The binder covered a patch of the glycine cleavage system H protein from Aromatoleum aromaticum where strands, loops and helical turns present hydrophobic side chains among acidic ones.

Target sequence: MSNVPAELKYTKSHEWIRVEADGSLTIGVTDHAQEALGDVVFLELPEAGRQLAAGEACAVIESVKAASDIYAPVDGEVIASNQDAVDAPESVNADAYAAWLFKLKPANAGDVAALLDAQGYQAEIANA

Starting binder, an 81-residue helical miniprotein: SAFERMLSLVNRLLRAANRPELRGELDRVVGELMREYSDDEDLMRYLEEIRRAVERGDRRGFNRAFRAFFRRLIAYFEERQ

Modelled complex:
Amino acid sequence: MSNVPAELKYTKSHEWIRVEADGSLTIGVTDHAQEALGDVVFLELPEAGRQLAAGEACAVIESVKAASDIYAPVDGEVIASNQDAVDAPESVNADAYAAWLFKLKPANAGDVAALLDAQGYQAEIANA
Amino acid sequence: SAFERMLSLVNRLLRAANRPELRGELDRVVGELMREYSDDEDLMRYLEEIRRAVERGDRRGFNRAFRAFFRRLIAYFEERQ
């Protein structure tokens, strides 16, 4: 079983979400996702100020084996993208939960309640 | 291995392209790649597009060219492995 931190929220498309004390969201890809992708070589991340709709493809992660879109977990505005990750994409393989990709200001703070908790995500990857 | 050396060059290219102070390293890495893959017209063309996009500060052009370059490079390796 891949590492699935108990304190995070998750999506069915393999994003993790940390809800920060100020209500902003920090987003990355799960350990399960980085294992399936293999050696990550390229990241394209959204620019700050971009408005996203829930489920909108907003980033690209590309490995030796595959390219995948990364999707917005909720409606919101991009407030930061991680240039260190763009400069060193292999950091995603090293520690997927340290290698955050972008941050959102959610349009509606309550939307995060609909995201999967760790148990729900464990069930999602077990059925895959 | 040749594959590991290829990945190392690609990672150097990406880092150099993202930092203007590394323009000399970018030129060196692109030169190394052009010499290594000079027998493939598509790889050569994509490397020129990468160089041009970085010179112009064209991020969208760089992303398109880099992705095309990397996909062709993987195919190049697969055809010869």
């Amino acid at each position: 079983m891949s590492n699935v931190p108990a304190e995070l929220k998750y999506t069915k498309s393999h994003e993790w979400i940390r809800v920060e004390a100020d209500g902003s969201l920090t987003i990355g890809v799960t350990d399960h996702a980085q294992e399936a992708l293999g050696d990550v070589v390229f990241l394209e991340l959204p620019e700050a100020g971009r408005q996203l709709a829930a489920g909108e493809a907003c980033a690209v992660i590309e490995s030796v084996k595959a390219a995948s879109d990364i999707y917005a977990p909720v409606d919101g505005e991009v407030i930061a993208s991680n240039q260190d990750a763009v400069d060193a994409p292999e950091s995603v393989n090293a520690d997927a939960y340290a290698a955050w990709l972008f941050k959102l200001k959610p349009a509606n703070a309550g939307d995060v309640a609909a995201l999967l908790d760790a148990q729900g995500y464990q069930a999602e990857i077990a059925n895959a | 291995s040749a594959f590991e050396r290829m990945l190392s060059l690609v990672n150097r290219l990406l880092r150099a392209a993202n930092r203007p102070e590394l323009r000399g390293e970018l030129d060196r890495v692109v030169g190394e790649l052009m010499r290594e893959y000079s027998d493939d017209e598509d790889l050569m063309r994509y490397l020129e597009e990468i160089r041009r996009a970085v010179e112009r500060g064209d991020r969208r052009g760089f992303n398109r060219a880099f992705r095309a370059f990397f996909r062709r490079l993987i195919a190049y390796f697969e055809e010869r492995q």

The binder's helix 4 lay across the target's strand residues V41, F42, E44 and E62, while helix 1 and the following loop reached target V64, D87, P89 and E90. All structures, and all judgments of whether binding rose, fell or held, were computed rather than measured. Each round mutated the best design so far, and mutations were carried forward only where stated.

## Round 1: L7E/N18T/F70L

L7E/N18T/F70L was predicted to impair binding. Binder L7 had touched target V64, binder N18 had hydrogen-bonded to target D87, and binder F70 had rested against target V41, E62 and V64. The variant could not be placed reliably, leaving its contacts unknown and no single mutation to blame.

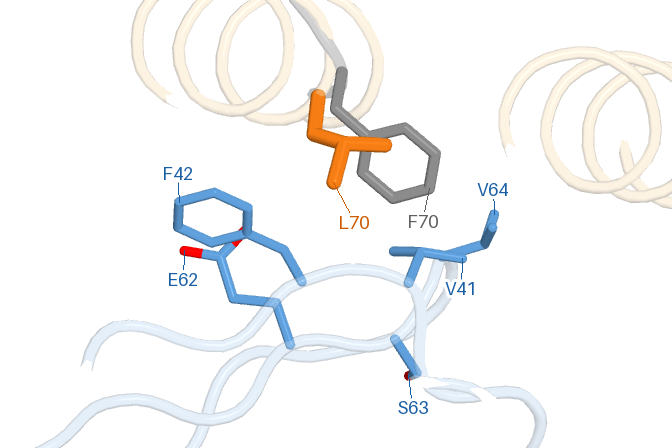
F70L beside target V41, E62 and V64, with the old side chain gray, the new one orange and target residues blue. Dashes in these pictures mark polar contacts in a single prediction; a bond that most other predictions lack is treated as absent in the text.

## Round 2: R67K

Swapping in R67K was expected to leave a weaker binder. The arginine, on helix 4, had lain against target F42 and formed a salt bridge with target E62. Lysine kept the charge but gave no dependable complex, suggesting that arginine's reach or flat guanidinium group mattered.

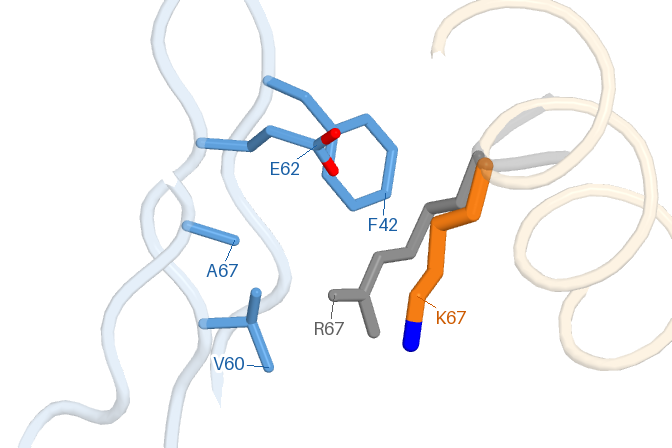
R67K laid onto the earlier pose, near target F42 and E62.

## Round 3: F3L/R67W

Modeling suggested that, upon F3L/R67W, the binder lost affinity. Binder F3, on helix 1, had contacted target V64. The new arrangement was uncertain, but tryptophan cannot reproduce arginine's salt bridge to target E62, which plausibly contributed.

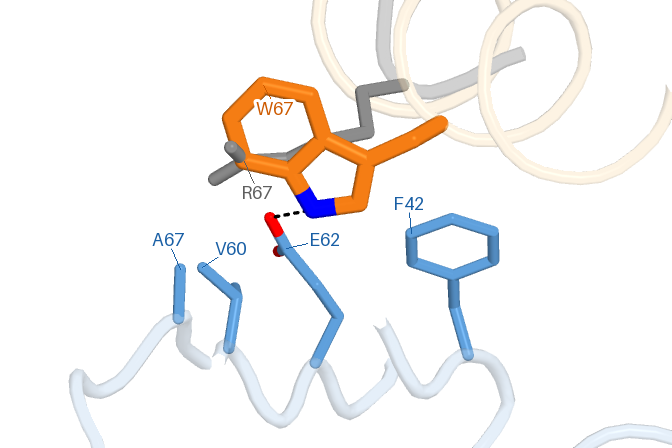
R67W beside target F42 and E62.

## Round 4: F3E/F70Y

F3E/F70Y probably impaired binding, according to the predictions. Both phenylalanines had met the target's hydrophobic V64, and both replacements added polarity. No trustworthy pose emerged, and this round could not separate their effects.

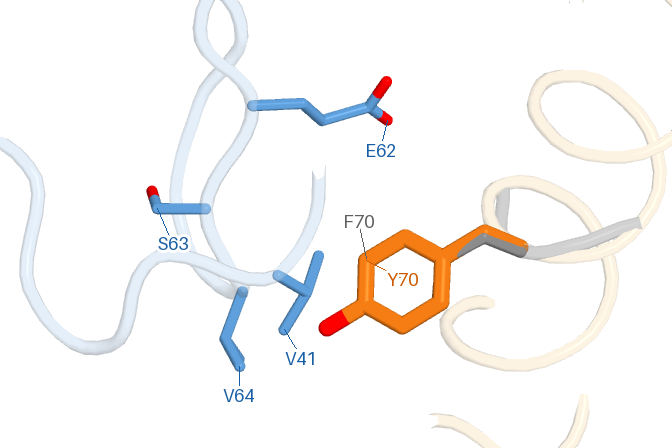
F70Y laid onto the earlier pose, near target V41, E62 and V64.

## Round 5: L7N/N63V

Introducing L7N/N63V was expected to weaken the binder. It put a polar group where leucine had met target V64, and removed the helix 4 amide that touched target F42 and hydrogen-bonded to target E44. Either change might explain why the variant found no clear placement.

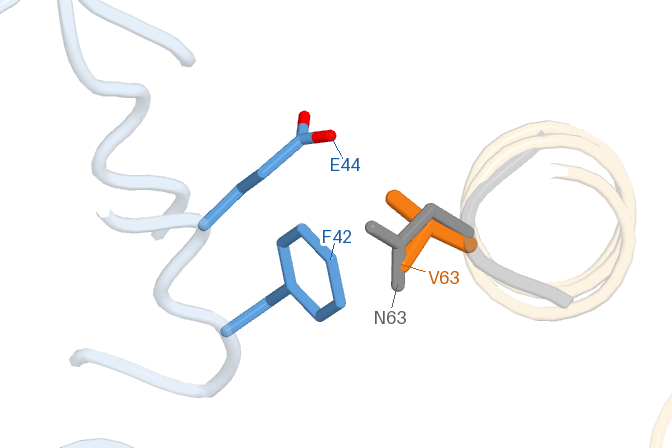
N63V overlaid on the earlier pose, beside target F42 and E44.

## Round 6: F70Y

With F70Y alone, the binder lost modeled affinity, and its position became uncertain. Tyrosine adds only a hydroxyl, so the site formed by target V41, E62 and V64 may lack room or a hydrogen-bond partner for it. This mutation could have accounted for the loss in round 4.

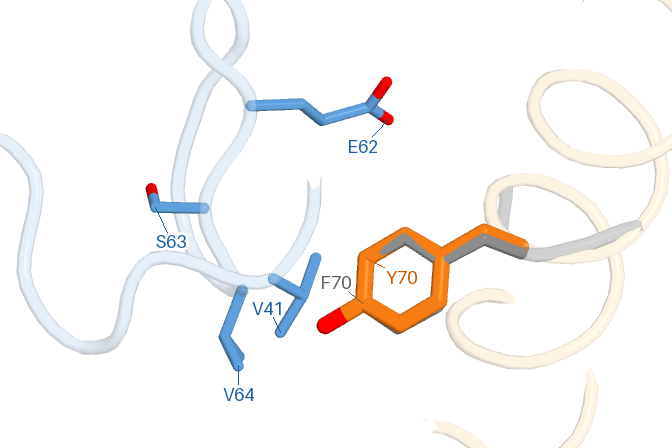
F70Y overlaid on the earlier pose, among target V41, E62, S63 and V64.

## Round 7: R15Y/R19K

R15Y/R19K was predicted to improve binding greatly, and both mutations were carried forward. On helix 1, binder R15 had formed a salt bridge with target E90, whereas tyrosine leaned against target D87. In the binder's loop, K19 preserved the salt bridge to that same aspartate. Gathering contacts there may have helped, although neither mutation was tested alone.

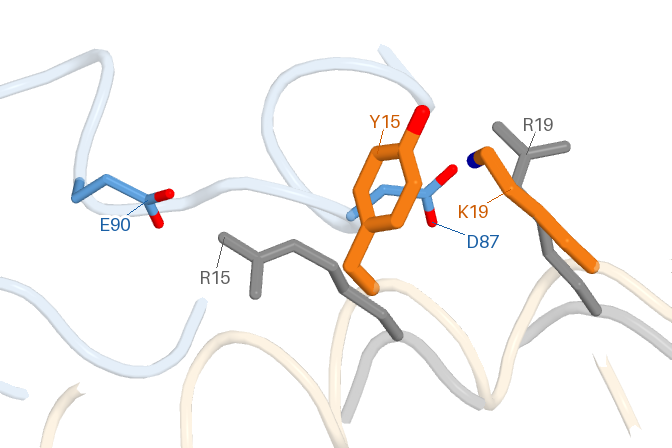
R15Y/R19K with target D87 and E90.

## Round 8: K19R/N63Y

Swapping in K19R/N63Y was expected to leave a far weaker binder, with no reliable pose. Arginine at binder position 19 had already paired with target D87 in the starting design. Suspicion therefore fell more on N63Y, which replaced a compact hydrogen-bond partner of target E44 with a bulky ring.

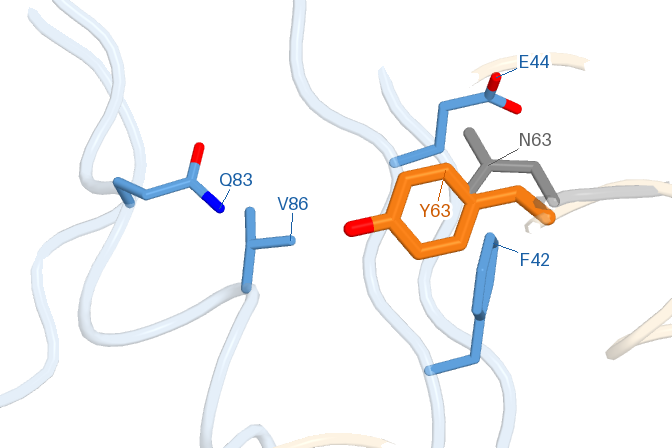
N63Y laid onto the earlier pose, near target F42 and E44.

## Round 9: F77M

Modeling suggested that, upon F77M, the binder retained about the same affinity, and the mutation was not kept. Neither side chain at this helix 4 position made lasting contact with the target, although elsewhere binder L7 lost touch with target V64.

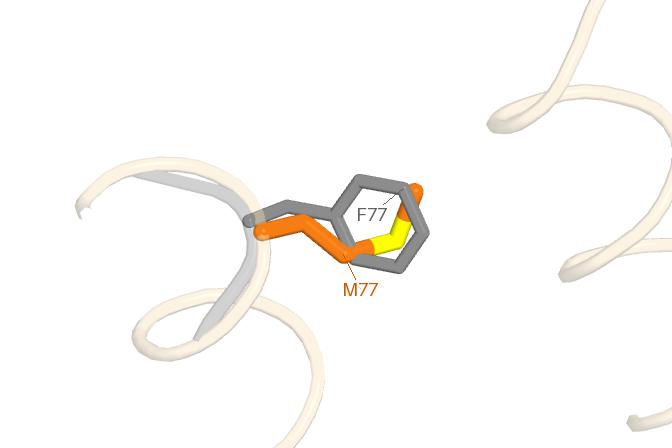
F77M, with no target residue close enough to draw.

## Round 10: N18H/K19Y

N18H/K19Y was predicted to impair binding severely. In the binder's loop, N18 had only grazed target Q83 and D87, whereas K19 had held a salt bridge to the latter. The new contacts were unresolved, but losing that positive charge was a plausible cause.

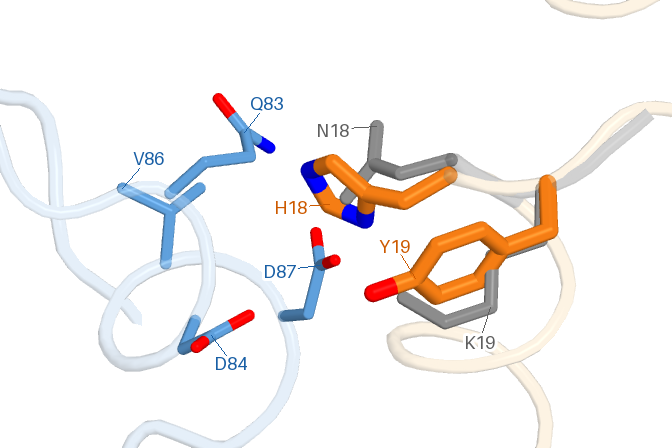
N18H/K19Y overlaid on the earlier pose, near target Q83 and D87.

## Round 11: L7W/N18L/R67Y

Introducing L7W/N18L/R67Y was expected to give a much weaker binder. It enlarged a side chain that had touched target V64, made a loop position hydrophobic and removed the charge paired with target E62. No convincing complex emerged, consistent with the earlier replacements of binder R67.

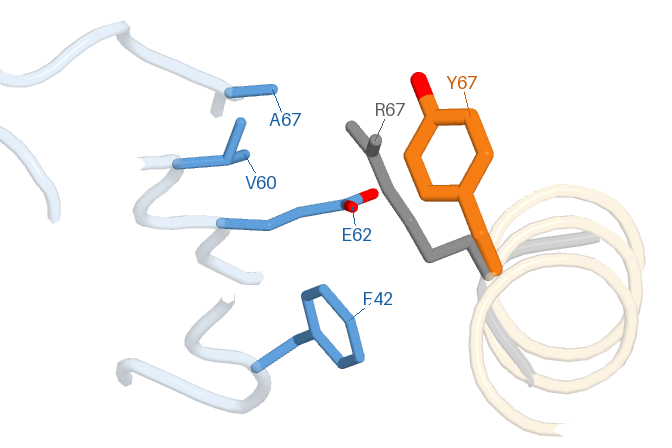
R67Y laid onto the earlier pose, beside target F42 and E62.

## Round 12: R60E

Upon R60E, the binder gained computed affinity, and this became the best design so far. Neither arginine nor glutamate at this helix 4 position steadily touched the target, so the contacts did not explain the gain.

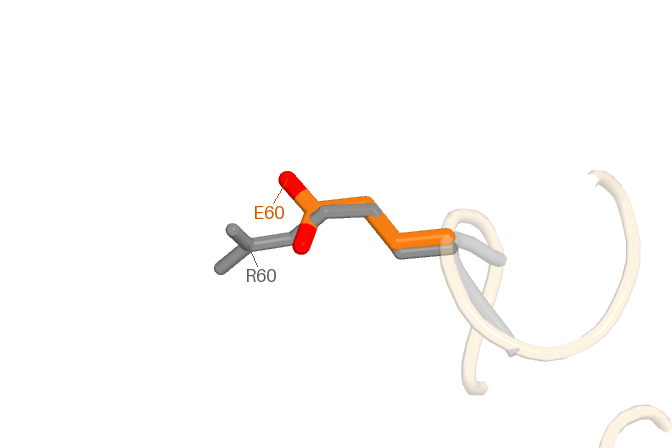
R60E, with no target residue near enough to show.

## Round 13: N63I/F66N/R71F

N63I/F66N/R71F sharply impaired predicted binding. Binder N63 and F66 had both contacted target F42, while binder R71 had merely brushed target E62. The variant could not be positioned with certainty, perhaps because it lacked both an aromatic contact and the hydrogen bond to target E44.

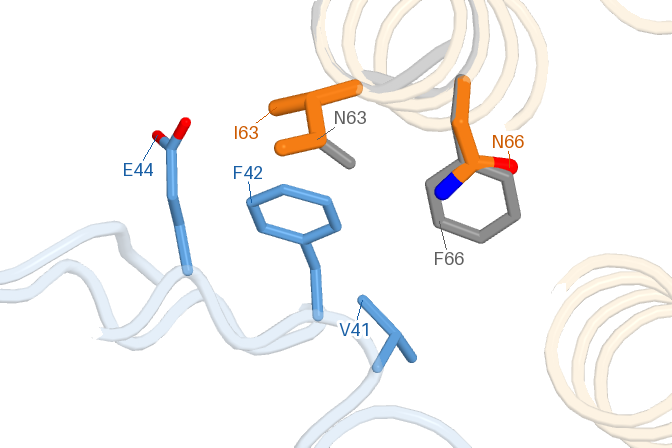
N63I/F66N overlaid on the earlier pose, near target V41, F42 and E44.

## Round 14: Y15F/F66V

Swapping in Y15F/F66V was expected to weaken the binder greatly, and its placement was unclear. Binder Y15 had rested against target D87, and their backbones had shared a hydrogen bond. Phenylalanine could in principle preserve both interactions, making the loss of the ring beside target F42 the likelier, though unproven, cause.

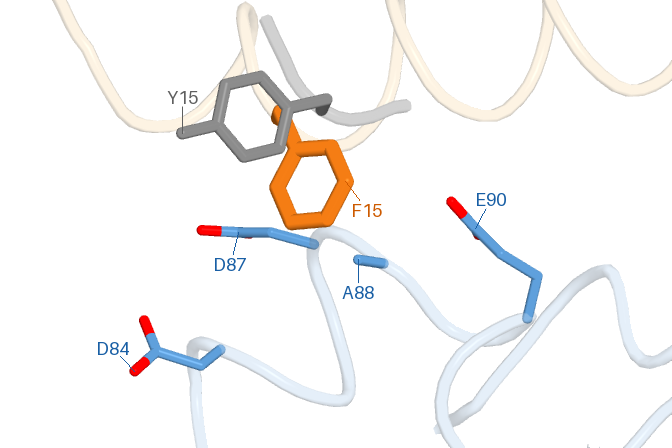
Y15F laid onto the earlier pose, near target D87 and E90.

## Round 15: F70M/R71S

Modeling suggested that, upon F70M/R71S, the binder lost much of its affinity. Binder F70 had covered target V41 and V64, with binder R71 just reaching target E62. No dependable pose remained; flexible methionine may have substituted poorly for a rigid ring, though serine could also have contributed.

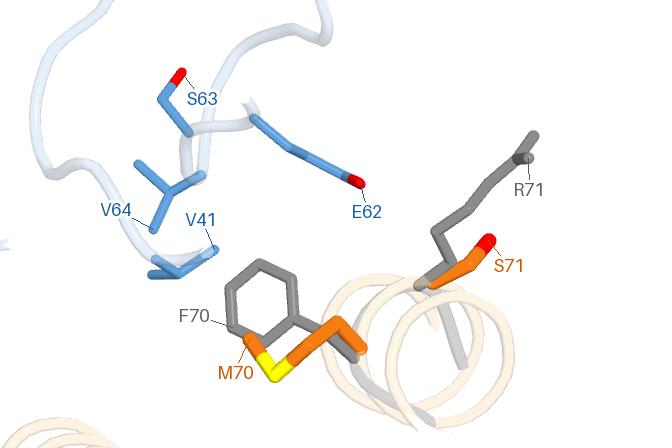
F70M/R71S overlaid on the earlier pose, near target V41, E62 and V64.

## Round 16: R67L

R67L was predicted to impair binding greatly. Leucine still lay against target F42, but the salt bridge to target E62 disappeared, as did the hydrogen bond from binder N63 to target E44. Hydrophobic contact alone was apparently insufficient here.

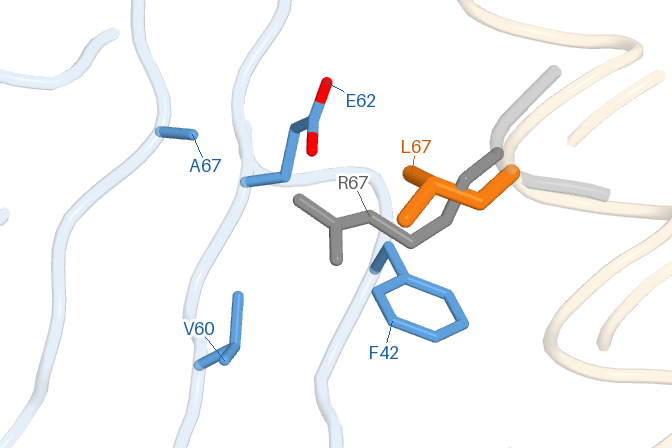
R67L beside target F42 and E62.

## Round 17: F3E/L14V/F77M

Introducing F3E/L14V/F77M was expected to leave a stronger binder, and all three mutations were kept. On helix 1, V14 touched target D87 and P89, where leucine had reached only the proline. Binder E3 gave up contact with target V64 and sat near the like charge of target D39, while binder M77 made no steady contact.

Elsewhere, binder V10 and F66 gained contact with target V41, and binder R71 hydrogen-bonded to the backbone of target V64. A better overall fit may have outweighed the charge repulsion, but no single mutation could be credited.

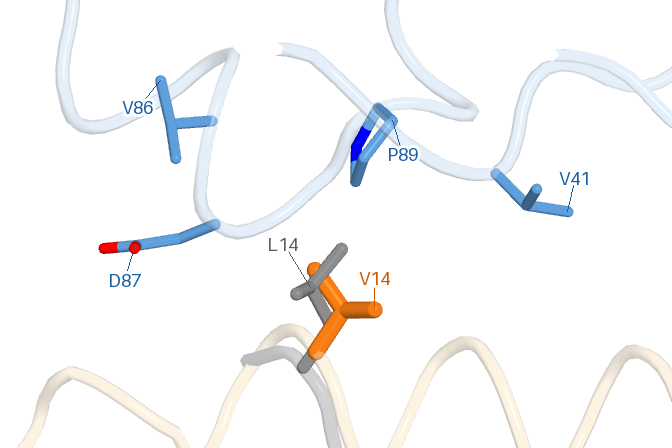
L14V among target V41, V86, D87 and P89.

## Round 18: N11Y/N63H/F66V

Upon N11Y/N63H/F66V, modeled affinity fell steeply. Binder N11, on helix 1, had touched target E90, while binder N63 and F66 had together spanned target V41, F42 and E44. Without a reliable pose, crowding by the larger side chains could not be distinguished from loss of the phenylalanine ring.

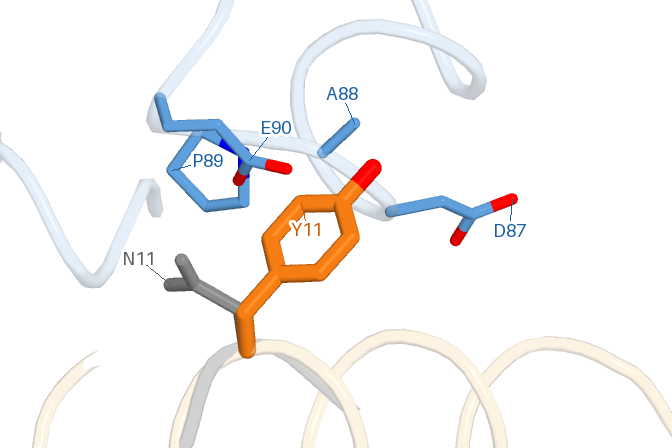
N11Y laid onto the earlier pose, near target P89 and E90.

## What the target wants from a binder

The best design overall came from round 17. It carried F3E/L14V/R15Y/R19K/R60E/F77M, had a confidently modeled interface and was predicted to bind far better than the starting design.

Final sequence: SAEERMLSLVNRLVYAANKPELRGELDRVVGELMREYSDDEDLMRYLEEIRRAVERGDREGFNRAFRAFFRRLIAYMEERQ

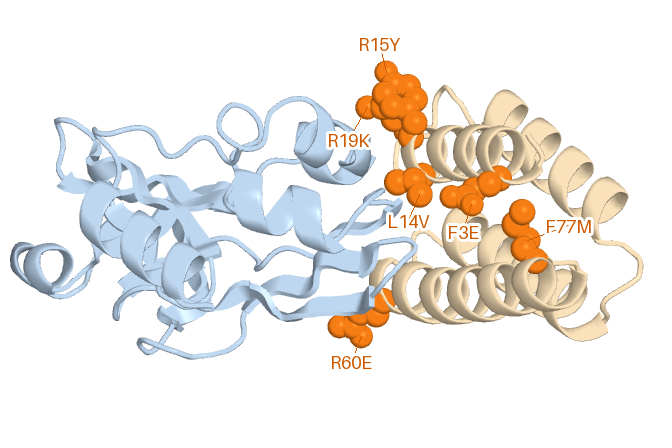
The final complex, with the target pale blue, the binder pale orange and side chains that differ from the start as orange spheres.

On helix 4, the predictions favored arginine at binder position 67, which combined contact with target F42 and a salt bridge to target E62, and phenylalanine at position 70, against target V41 and V64. Single mutations supported both preferences. They also favored a small amide at binder position 63 for target E44 and an aromatic ring at 66 for target V41 and F42, although these positions changed only alongside others. Binder R71 added a salt bridge to target E62 and hydrogen bonds to the adjacent target backbone.

Around target D87 and P89, the favored binder combination was a compact hydrophobic V14, an aromatic Y15 and a positive K19. Glutamate was preferred at binder position 60, for no reason evident in the contacts. The predictions argued against keeping only the charge or only the hydrophobic contact of binder R67, against adding a hydroxyl to binder F70 and, less certainly, against replacing binder N63, shrinking F66 or removing the charge of K19.